# Mutating a minibinder against a Hymenobacteraceae acyl carrier protein

The binder covers a largely hydrophobic surface of an acyl carrier protein from Hymenobacteraceae. The site runs along the target's N-terminus and first helix, where charged side chains sit beside nonpolar ones, and takes in a nearby helical segment and the C-terminal stretch.

Target sequence: MYDVSSLVRFELARLISKRRQKDLSQVLYSSSFSQLELGLVDVIDLLFEIEQQYFIHVPDKYLVHSLEDVVSLICGNSAPEPFSYQSSAAGKALCF

The starting design is a 91-residue minibinder that meets this surface with helix 2, helix 3 and the loop between them.

Starting sequence: SIVKEMANALKDFKKEFKKAENVKEKIEILEKFKKTFKEKVSEFMELFEENFKKNGKFQKEMLEEMEILFEIKKEIFKKEMKVMKEEKALQ

The predicted pose of the binder on its target:
């Protein structure tokens, strides 16, 4: 069963594909940013843009390792325990 | 197609939303449209994944349809923010 979080996942994948010049299917089906050959600085830069677009705050950016982690942060699903997470009303309006 | 149905539904939603007389009516119209959108996104994503599994690649036409769904989601967001602002102004 697919929901709006699936659409958000593809939206994020398109963003990453455009910004880091990666194939969309590679982004969607890789299990981690390291499989995409994205370094820590690359991921942190992407997360700053994602924070602005989705109205979220990610204080421990170095703990975000995958597209699925980002989807969880935006959509309010349980994130892995080491993440600091705060959602906003605007972020929840984007993933309903 | 699913996306064509959503584009038509968006047109009707915009008309209903514009005609609404108060915030409560806007919320009701918005929640109804959000429910329809969720159902159609689910249907579309199932077909999209089945198509990718069968063909081994993303079809350009389905990616273009996905972009239309992104734009509809943005429109829903705009109306949601407008309703939230109007709702707060009544307090």
């Amino acid at each position: 069963m697919y929901d709006v979080s699936s659409l958000v996942r593809f939206e994020l994948a398109r963003l990453i594909s455009k910004r880091r010049q990666k194939d969309l299917s590679q982004v969607l089906y890789s299990s981690s940013f390291s499989q995409l050959e994205l370094g820590l600085v690359d991921v942190i830069d992407l997360l700053f843009e994602i924070e602005q677009q989705y109205f979220i705050h990610v204080p421990d950016k170095y703990l975000v390792h995958s597209l699925e982690d980002v989807v969880s942060l935006i959509c309010g699903n349980s994130a892995p325990e080491p993440f600091s997470y705060q959602s906003s009303a605007a972020g929840k309006a984007l993933c309903f | 197609s699913i996306v064509k149905e959503m584009a038509n539904a968006l047109k009707d939603f915009k008309k209903e939303f514009k005609k609404a007389e108060n915030v409560k009516e806007k919320i009701e119209i918005l929640e109804k449209f959000k429910k329809t959108f969720k159902e159609k996104v689910s249907e579309f994503m199932e077909l999209f994944e089945e198509n990718f599994k069968k063909n081994g690649k993303f079809q350009k036409e389905m990616l273009e349809e996905m972009e239309i769904l992104f734009e509809i989601k943005k429109e829903i967001f705009k109306k949601e923010m407008k309703v939230m602002k109007e709702e707060k102004a009544l307090q």

All structures and binding outcomes here are computed rather than measured. Each trial mutates the running best, which is at first the starting design, and every mutation is in the binder.

## Trial 1. p.Phe37Asp

Phe37, in helix 2, rests against the target's Val4, Leu7 and Phe96. Honestly, the p.Phe37Asp mutant looks like a large step backward in predicted binding.

No reliable placement of the binder emerges, so there are no new contacts to read. Aspartate probably removes hydrophobic cover while putting a charge among nonpolar groups. Phe37 stays.

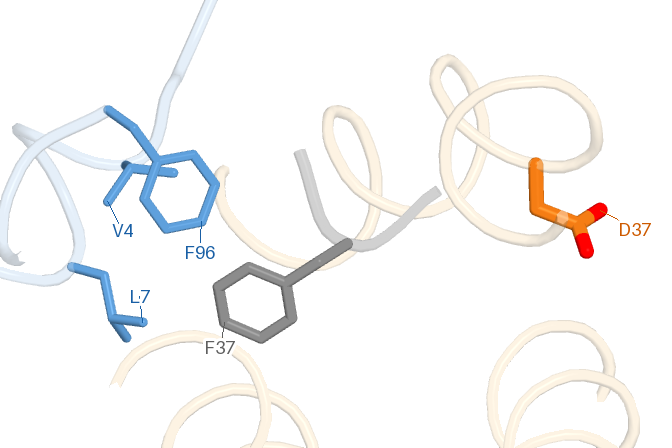
The p.Phe37Asp variant is laid onto the earlier pose, with the old side chain gray, the new one orange, and target Val4, Leu7 and Phe96 blue. Only one of the repeated predictions is pictured each time, with dashes for its possible hydrogen bonds; a bond that most other predictions lack is treated as absent in the text.

## Trial 2. p.Ser42Lys and p.Leu69Arg

Ser42, in helix 2, hydrogen-bonds to the backbone of target Tyr2, while Leu69, in helix 3, touches target Leu7. In comparison to the running best, the binder carrying p.Ser42Lys and p.Leu69Arg shows a large loss of predicted affinity.

The modelled complex is too uncertain to interpret. A charge beside Leu7 or a disturbed bond to Tyr2 could be responsible, but the effects cannot be separated. Neither mutation is kept.

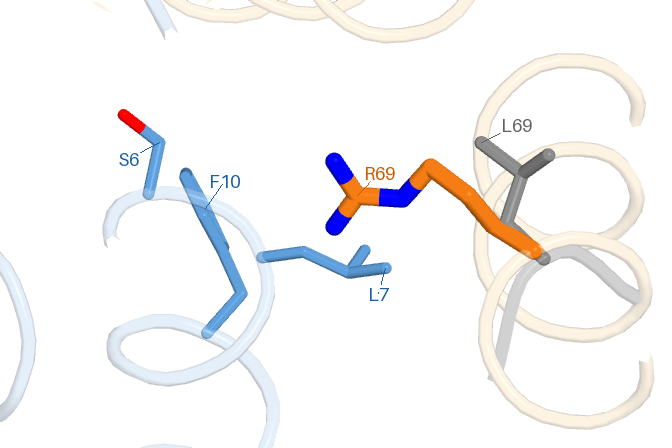
The p.Leu69Arg mutation is shown on the earlier pose, near target Ser6, Leu7 and Phe10.

## Trial 3. p.Phe37Leu

Leucine now replaces the helix 2 ring that contacts target Val4, Leu7 and Phe96. By prediction, p.Phe37Leu may render the binder far less potent at binding than the running best.

Again, no dependable binding arrangement appears. Since both leucine and aspartate fare poorly, hydrophobicity alone seems insufficient, and the ring's size or flat shape probably matters. Phe37 stays.

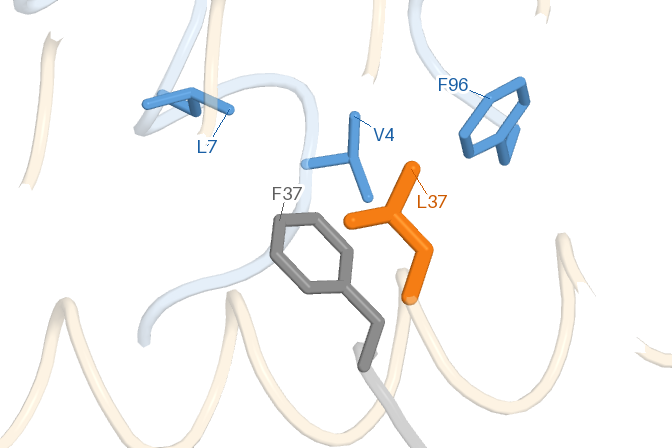
The p.Phe37Leu site is shown with target Val4, Leu7 and Phe96.

## Trial 4. p.Val41Leu

Val41, in helix 2, sits against target Leu7. With p.Val41Leu, predicted binding improves over the running best.

Leu41 keeps that contact and also reaches target Val4, suggesting that the longer side chain fills space valine leaves open. Binder Lys38 also gains contact with Val4, although it loses its hydrogen bond to the backbone of target Phe96. This variant becomes the running best.

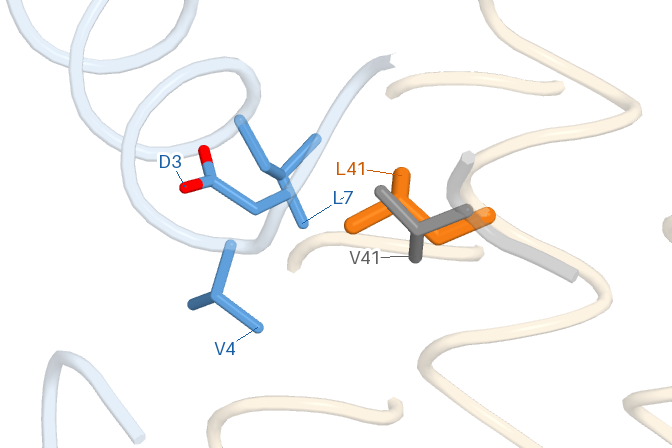
Target Asp3, Val4 and Leu7 are drawn around p.Val41Leu.

## Trial 5. p.Phe77Leu

Phe77, in helix 3, lies against target Phe55, Ala90, Ala93 and Leu94. Following p.Phe77Leu, the complex is predicted to be less stable.

Leu77 still touches Ala93 and Leu94 but no longer reaches Phe55 or Ala90. Binder Lys38 recovers its hydrogen bond to target Phe96, which apparently does not make up for the ring's broader coverage. Phe77 stays.

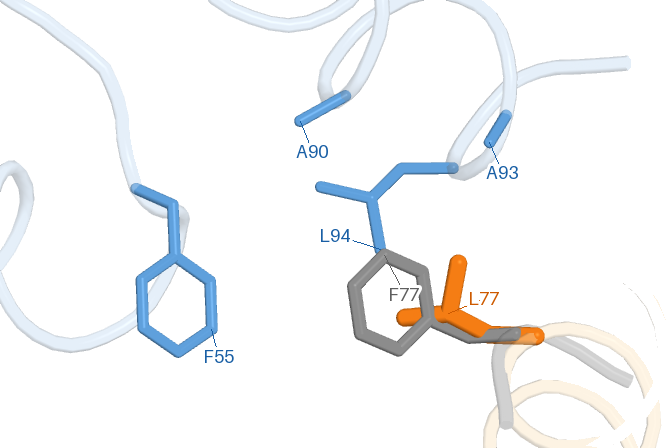
The p.Phe77Leu site is shown with target Phe55, Ala90, Ala93 and Leu94.

## Trial 6. p.Met66Leu

Met66, in helix 3, contacts target Leu7 and Phe10. In the prediction, the p.Met66Leu mutant honestly looks like a wash.

Leu66 touches the same residues, so either medium-sized hydrophobic side chain seems able to cover this patch. The running best keeps Met66.

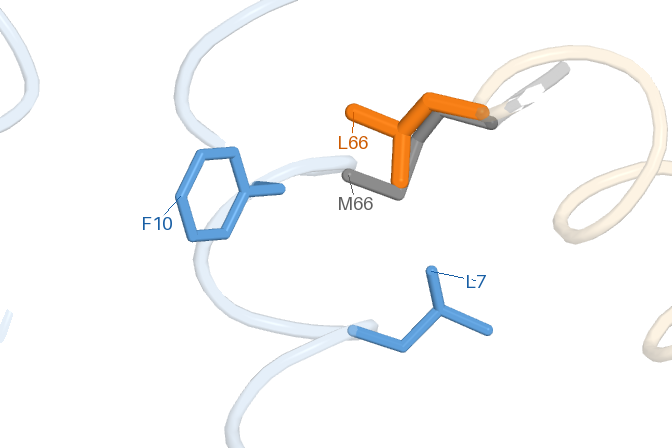
Target Leu7 and Phe10 appear beside p.Met66Leu.

## Trial 7. p.Lys34Trp

Lys34, in helix 2, leans on the target's last residue, Phe96. Compared with the running best, the binder carrying p.Lys34Trp shows a steep loss of computed affinity.

The binder cannot be placed with confidence. Tryptophan could in principle stack on phenylalanine, but its rigid bulk may not fit where a flexible chain does. The mutation is dropped.

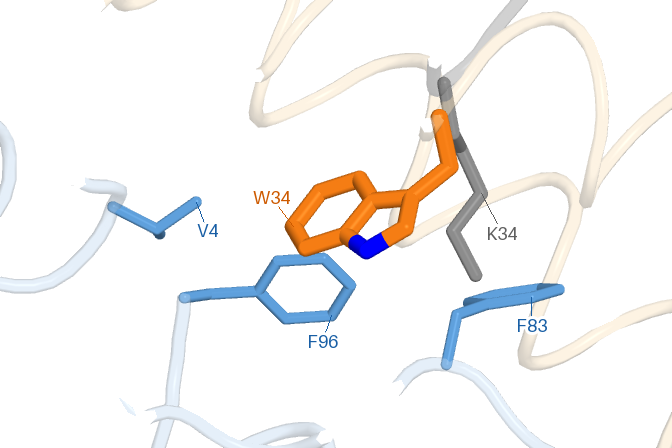
The p.Lys34Trp site is shown with target Val4, Phe83 and Phe96.

## Trial 8. p.Leu41Gln

Leu41, carried in helix 2 since trial 4, covers target Val4 and Leu7. The modelling suggests that p.Leu41Gln may render the binder far less potent at binding than the running best.

There is no trustworthy complex to inspect. Glutamine is close to leucine in size, so the likely cost is burying a polar amide where nonpolar valine and leucine are both accommodated. Leu41 stays.

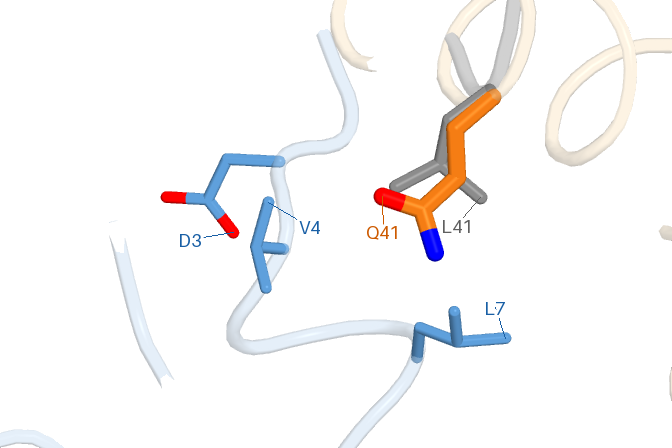
The p.Leu41Gln variant is laid onto the earlier pose, beside target Asp3, Val4 and Leu7.

## Trial 9. p.Glu46Asp

Glu46, in helix 2, lies against target Tyr2. With p.Glu46Asp, predicted binding deteriorates versus the running best.

Asp46 keeps both the charge and the contact with Tyr2, so the contacts do not explain the loss. The shorter side chain may cover the ring less well, or aspartate's lower helix propensity may matter. Glu46 stays.

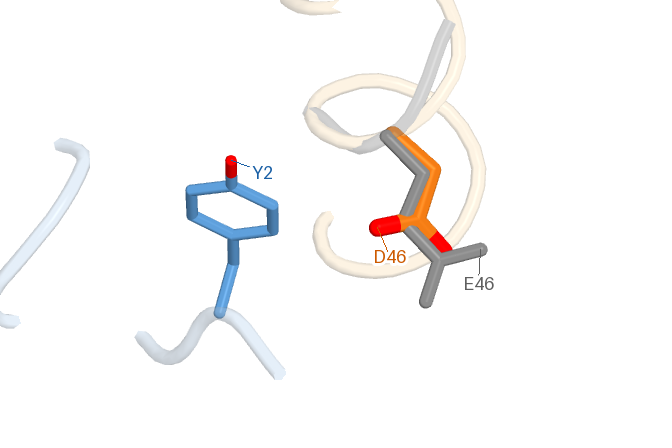
Target Tyr2 is drawn next to p.Glu46Asp.

## Trial 10. p.Phe70Ser

Phe70, in helix 3, presses against target Leu7, Phe10 and Glu11. Following p.Phe70Ser, the complex is predicted to be more stable.

Ser70 touches Glu11 and hydrogen-bonds to it. The ring's contacts with Leu7 and Phe10 disappear, and binder Leu69 also loses its packing against Leu7. A small hydroxyl-bearing side chain plausibly suits the target's carboxylate better than a bulky nonpolar ring does. Ser70 joins Leu41 in the running best.

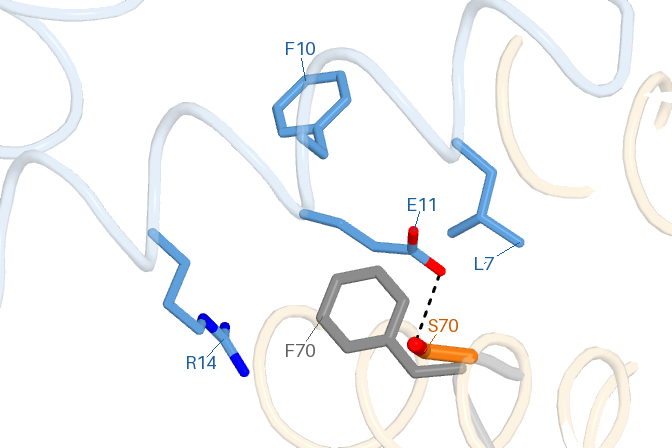
The p.Phe70Ser site is shown with target Leu7, Phe10, Glu11 and Arg14.

## Trial 11. p.Glu46Gln and p.Leu69Pro

Glu46, in helix 2, contacts target Tyr2, while Leu69, in helix 3, now only grazes target Leu7. Honestly, the mutant combining p.Glu46Gln and p.Leu69Pro looks like a major step backward in predicted binding.

No convincing bound arrangement is found. Proline lacks a backbone amide hydrogen and may distort helix 3, but position 46 is also sensitive to change, so neither mutation can take the blame alone. Both are dropped.

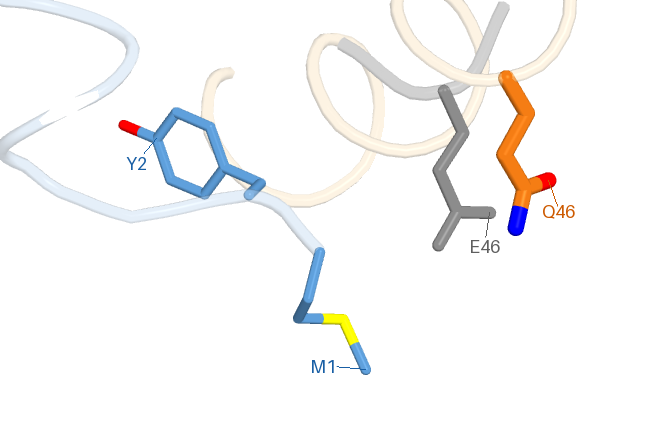
Target Met1 and Tyr2 appear beside p.Glu46Gln.

## Trial 12. p.Phe58Arg

Phe58, in the loop, rests on target Leu24, Ser25 and Leu28. In comparison to the running best, the binder carrying p.Phe58Arg shows essentially no change in predicted affinity.

Arg58 makes no lasting contact with the target. Binder Phe48 leaves target Phe10, and binder Glu49 loses a hydrogen bond to target Tyr29. Meanwhile, binder Lys53, Glu67 and Leu69 pick up target Tyr29, Phe10 and Leu7, respectively, which may compensate. Phe58 stays.

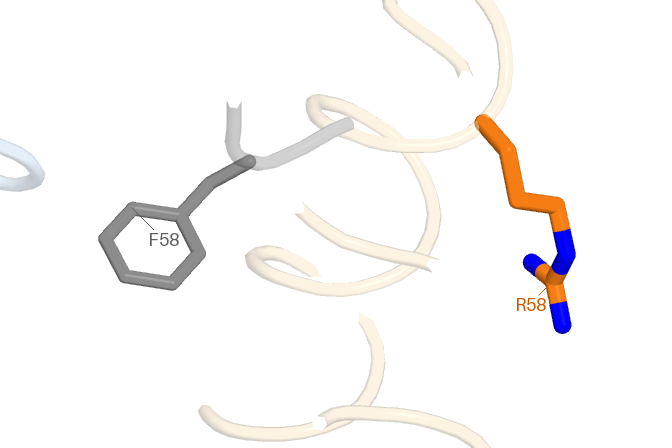
The p.Phe58Arg site is shown with the old binder laid onto the new pose and no target residue close enough to draw.

## Trial 13. p.Ser42Asp

Ser42, in helix 2, hydrogen-bonds to the backbone of target Tyr2. As modelled, p.Ser42Asp may leave the binder about as potent at binding as the running best.

Asp42 preserves that bond and adds packing against target Met1 and Tyr2, while binder Phe58 trades target Leu24 for Tyr29. Either small polar side chain seems to serve here, and the added contacts bring no clear benefit. Ser42 stays.

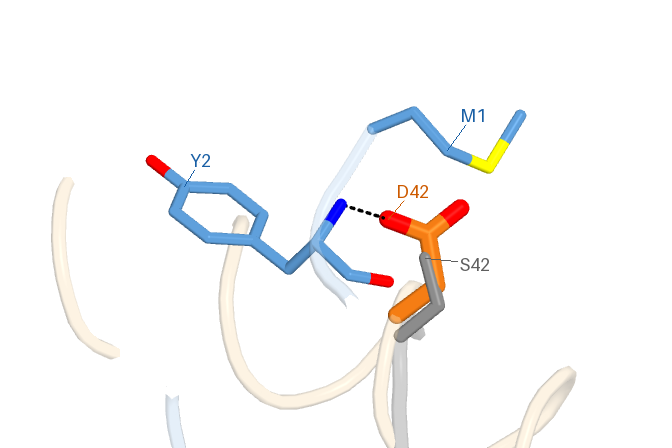
The p.Ser42Asp site is shown with target Met1 and Tyr2.

## Trial 14. p.Phe58Ala

This mutation removes the loop's ring from target Leu24, Ser25 and Leu28, leaving only a methyl group. With p.Phe58Ala, predicted binding holds steady versus the running best.

Ala58 has no persistent target contact, and the rest of the interface shifts as it does with arginine. Such different replacements behaving alike suggests that the ring is dispensable. Without a gain, the running best keeps Phe58.

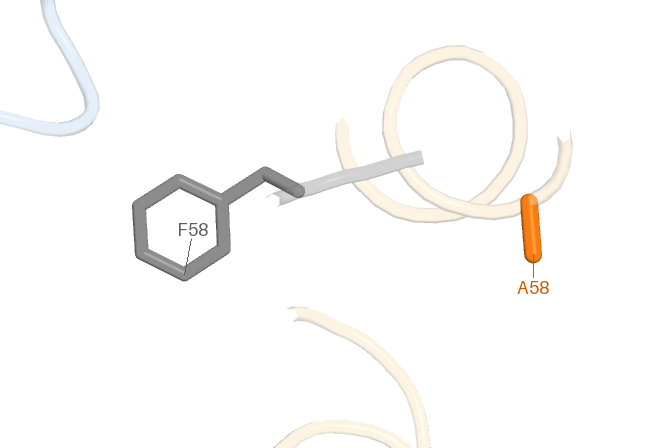
The old binder is laid onto the new pose at p.Phe58Ala, with no target residue near enough to show.

## Trial 15. p.Lys34Glu and p.Lys73Arg

Lys34, in helix 2, touches target Phe96. Lys73, in helix 3, contacts target Val4 and Leu7, forms a salt bridge with target Glu11 and hydrogen-bonds to the backbone of target Leu94. Following p.Lys34Glu and p.Lys73Arg, the complex is predicted to be more stable.

Glu34 still touches Phe96. Arg73 loses the Leu94 bond but keeps the other interactions and adds packing against target Val8 and Glu11. Binder Lys38 regains its bond to the Phe96 backbone, and binder Phe77 loses target Ala90.

Arginine's longer reach may fill the site better, and Glu34 may help position Lys38 one helical turn away, but neither mutation is tested alone. Both enter the running best.

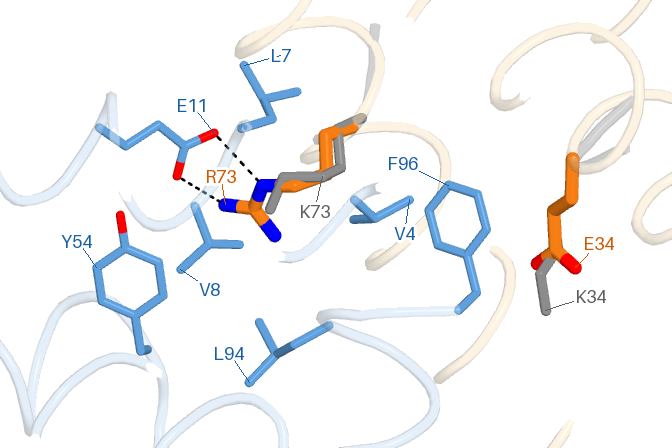
The p.Lys73Arg and p.Lys34Glu sites are shown with target Val4, Leu7, Val8, Glu11, Tyr54, Leu94 and Phe96.

## Trial 16. p.Arg73Ala

Arg73, in helix 3, stretches across target Val4, Leu7 and Val8 and pairs with target Glu11. Honestly, the p.Arg73Ala mutant looks like a large step backward in computed binding.

Ala73 touches only target Phe96. Binder Phe37 loses target Leu7, and binder Lys38 loses target Val4. Binder Glu49 switches its hydrogen bond from target Tyr29 to Tyr2, while binder Leu41 and Phe58 gain target Asp3 and Phe10, respectively.

Losing both the salt bridge and the long side chain's packing probably explains the drop, though this does not establish that arginine beats lysine. Arg73 stays.

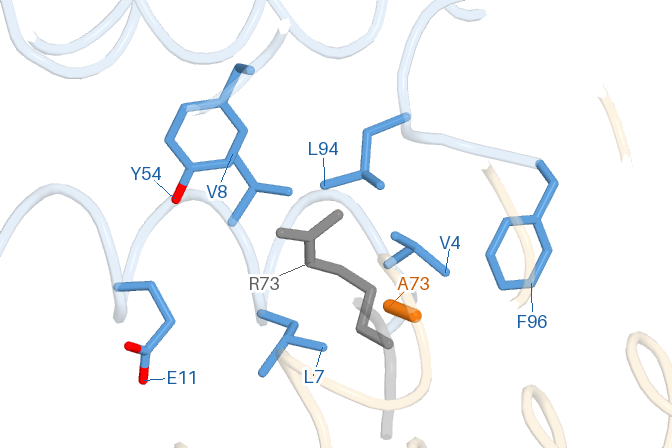
Target Val4, Leu7, Val8, Glu11, Tyr54, Leu94 and Phe96 are drawn around p.Arg73Ala.

## The final design

The overall best is the design from trial 15, carrying p.Lys34Glu, p.Val41Leu, p.Phe70Ser and p.Lys73Arg. It is predicted to bind far better than the starting design, and its interface is modelled with confidence.

Final sequence: SIVKEMANALKDFKKEFKKAENVKEKIEILEKFEKTFKEKLSEFMELFEENFKKNGKFQKEMLEEMEILSEIRKEIFKKEMKVMKEEKALQ

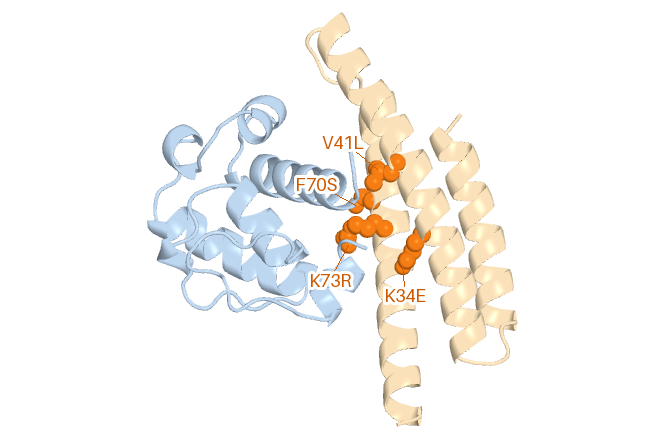
The whole final complex is shown with the target pale blue, the binder pale orange and the side chains that differ from the start as orange spheres.

## What this target wants from a binder

The predictions favor close hydrophobic cover of target Val4, Leu7 and Phe96, supplied by phenylalanine at binder position 37 and leucine at 41. They also prefer phenylalanine to leucine at 77, where the ring spans target Phe55, Ala93 and Leu94.

Around target Glu11, they favor polar partners: a small hydrogen-bonding side chain at binder position 70 and a long, positively charged one at 73. Beside target Tyr2, serine and aspartate both serve at 42, while glutamate is preferred to aspartate at 46. Binder position 66 accepts methionine or leucine, 34 accommodates flexible lysine or glutamate, and loop position 58 tolerates very different side chains.

The predictions argue against shrinking the binder's side chains at 37, 73 or 77, placing polar groups at 37 or 41, and putting tryptophan at 34. Arginine and proline at 69 also look risky, although each is tested only alongside another mutation.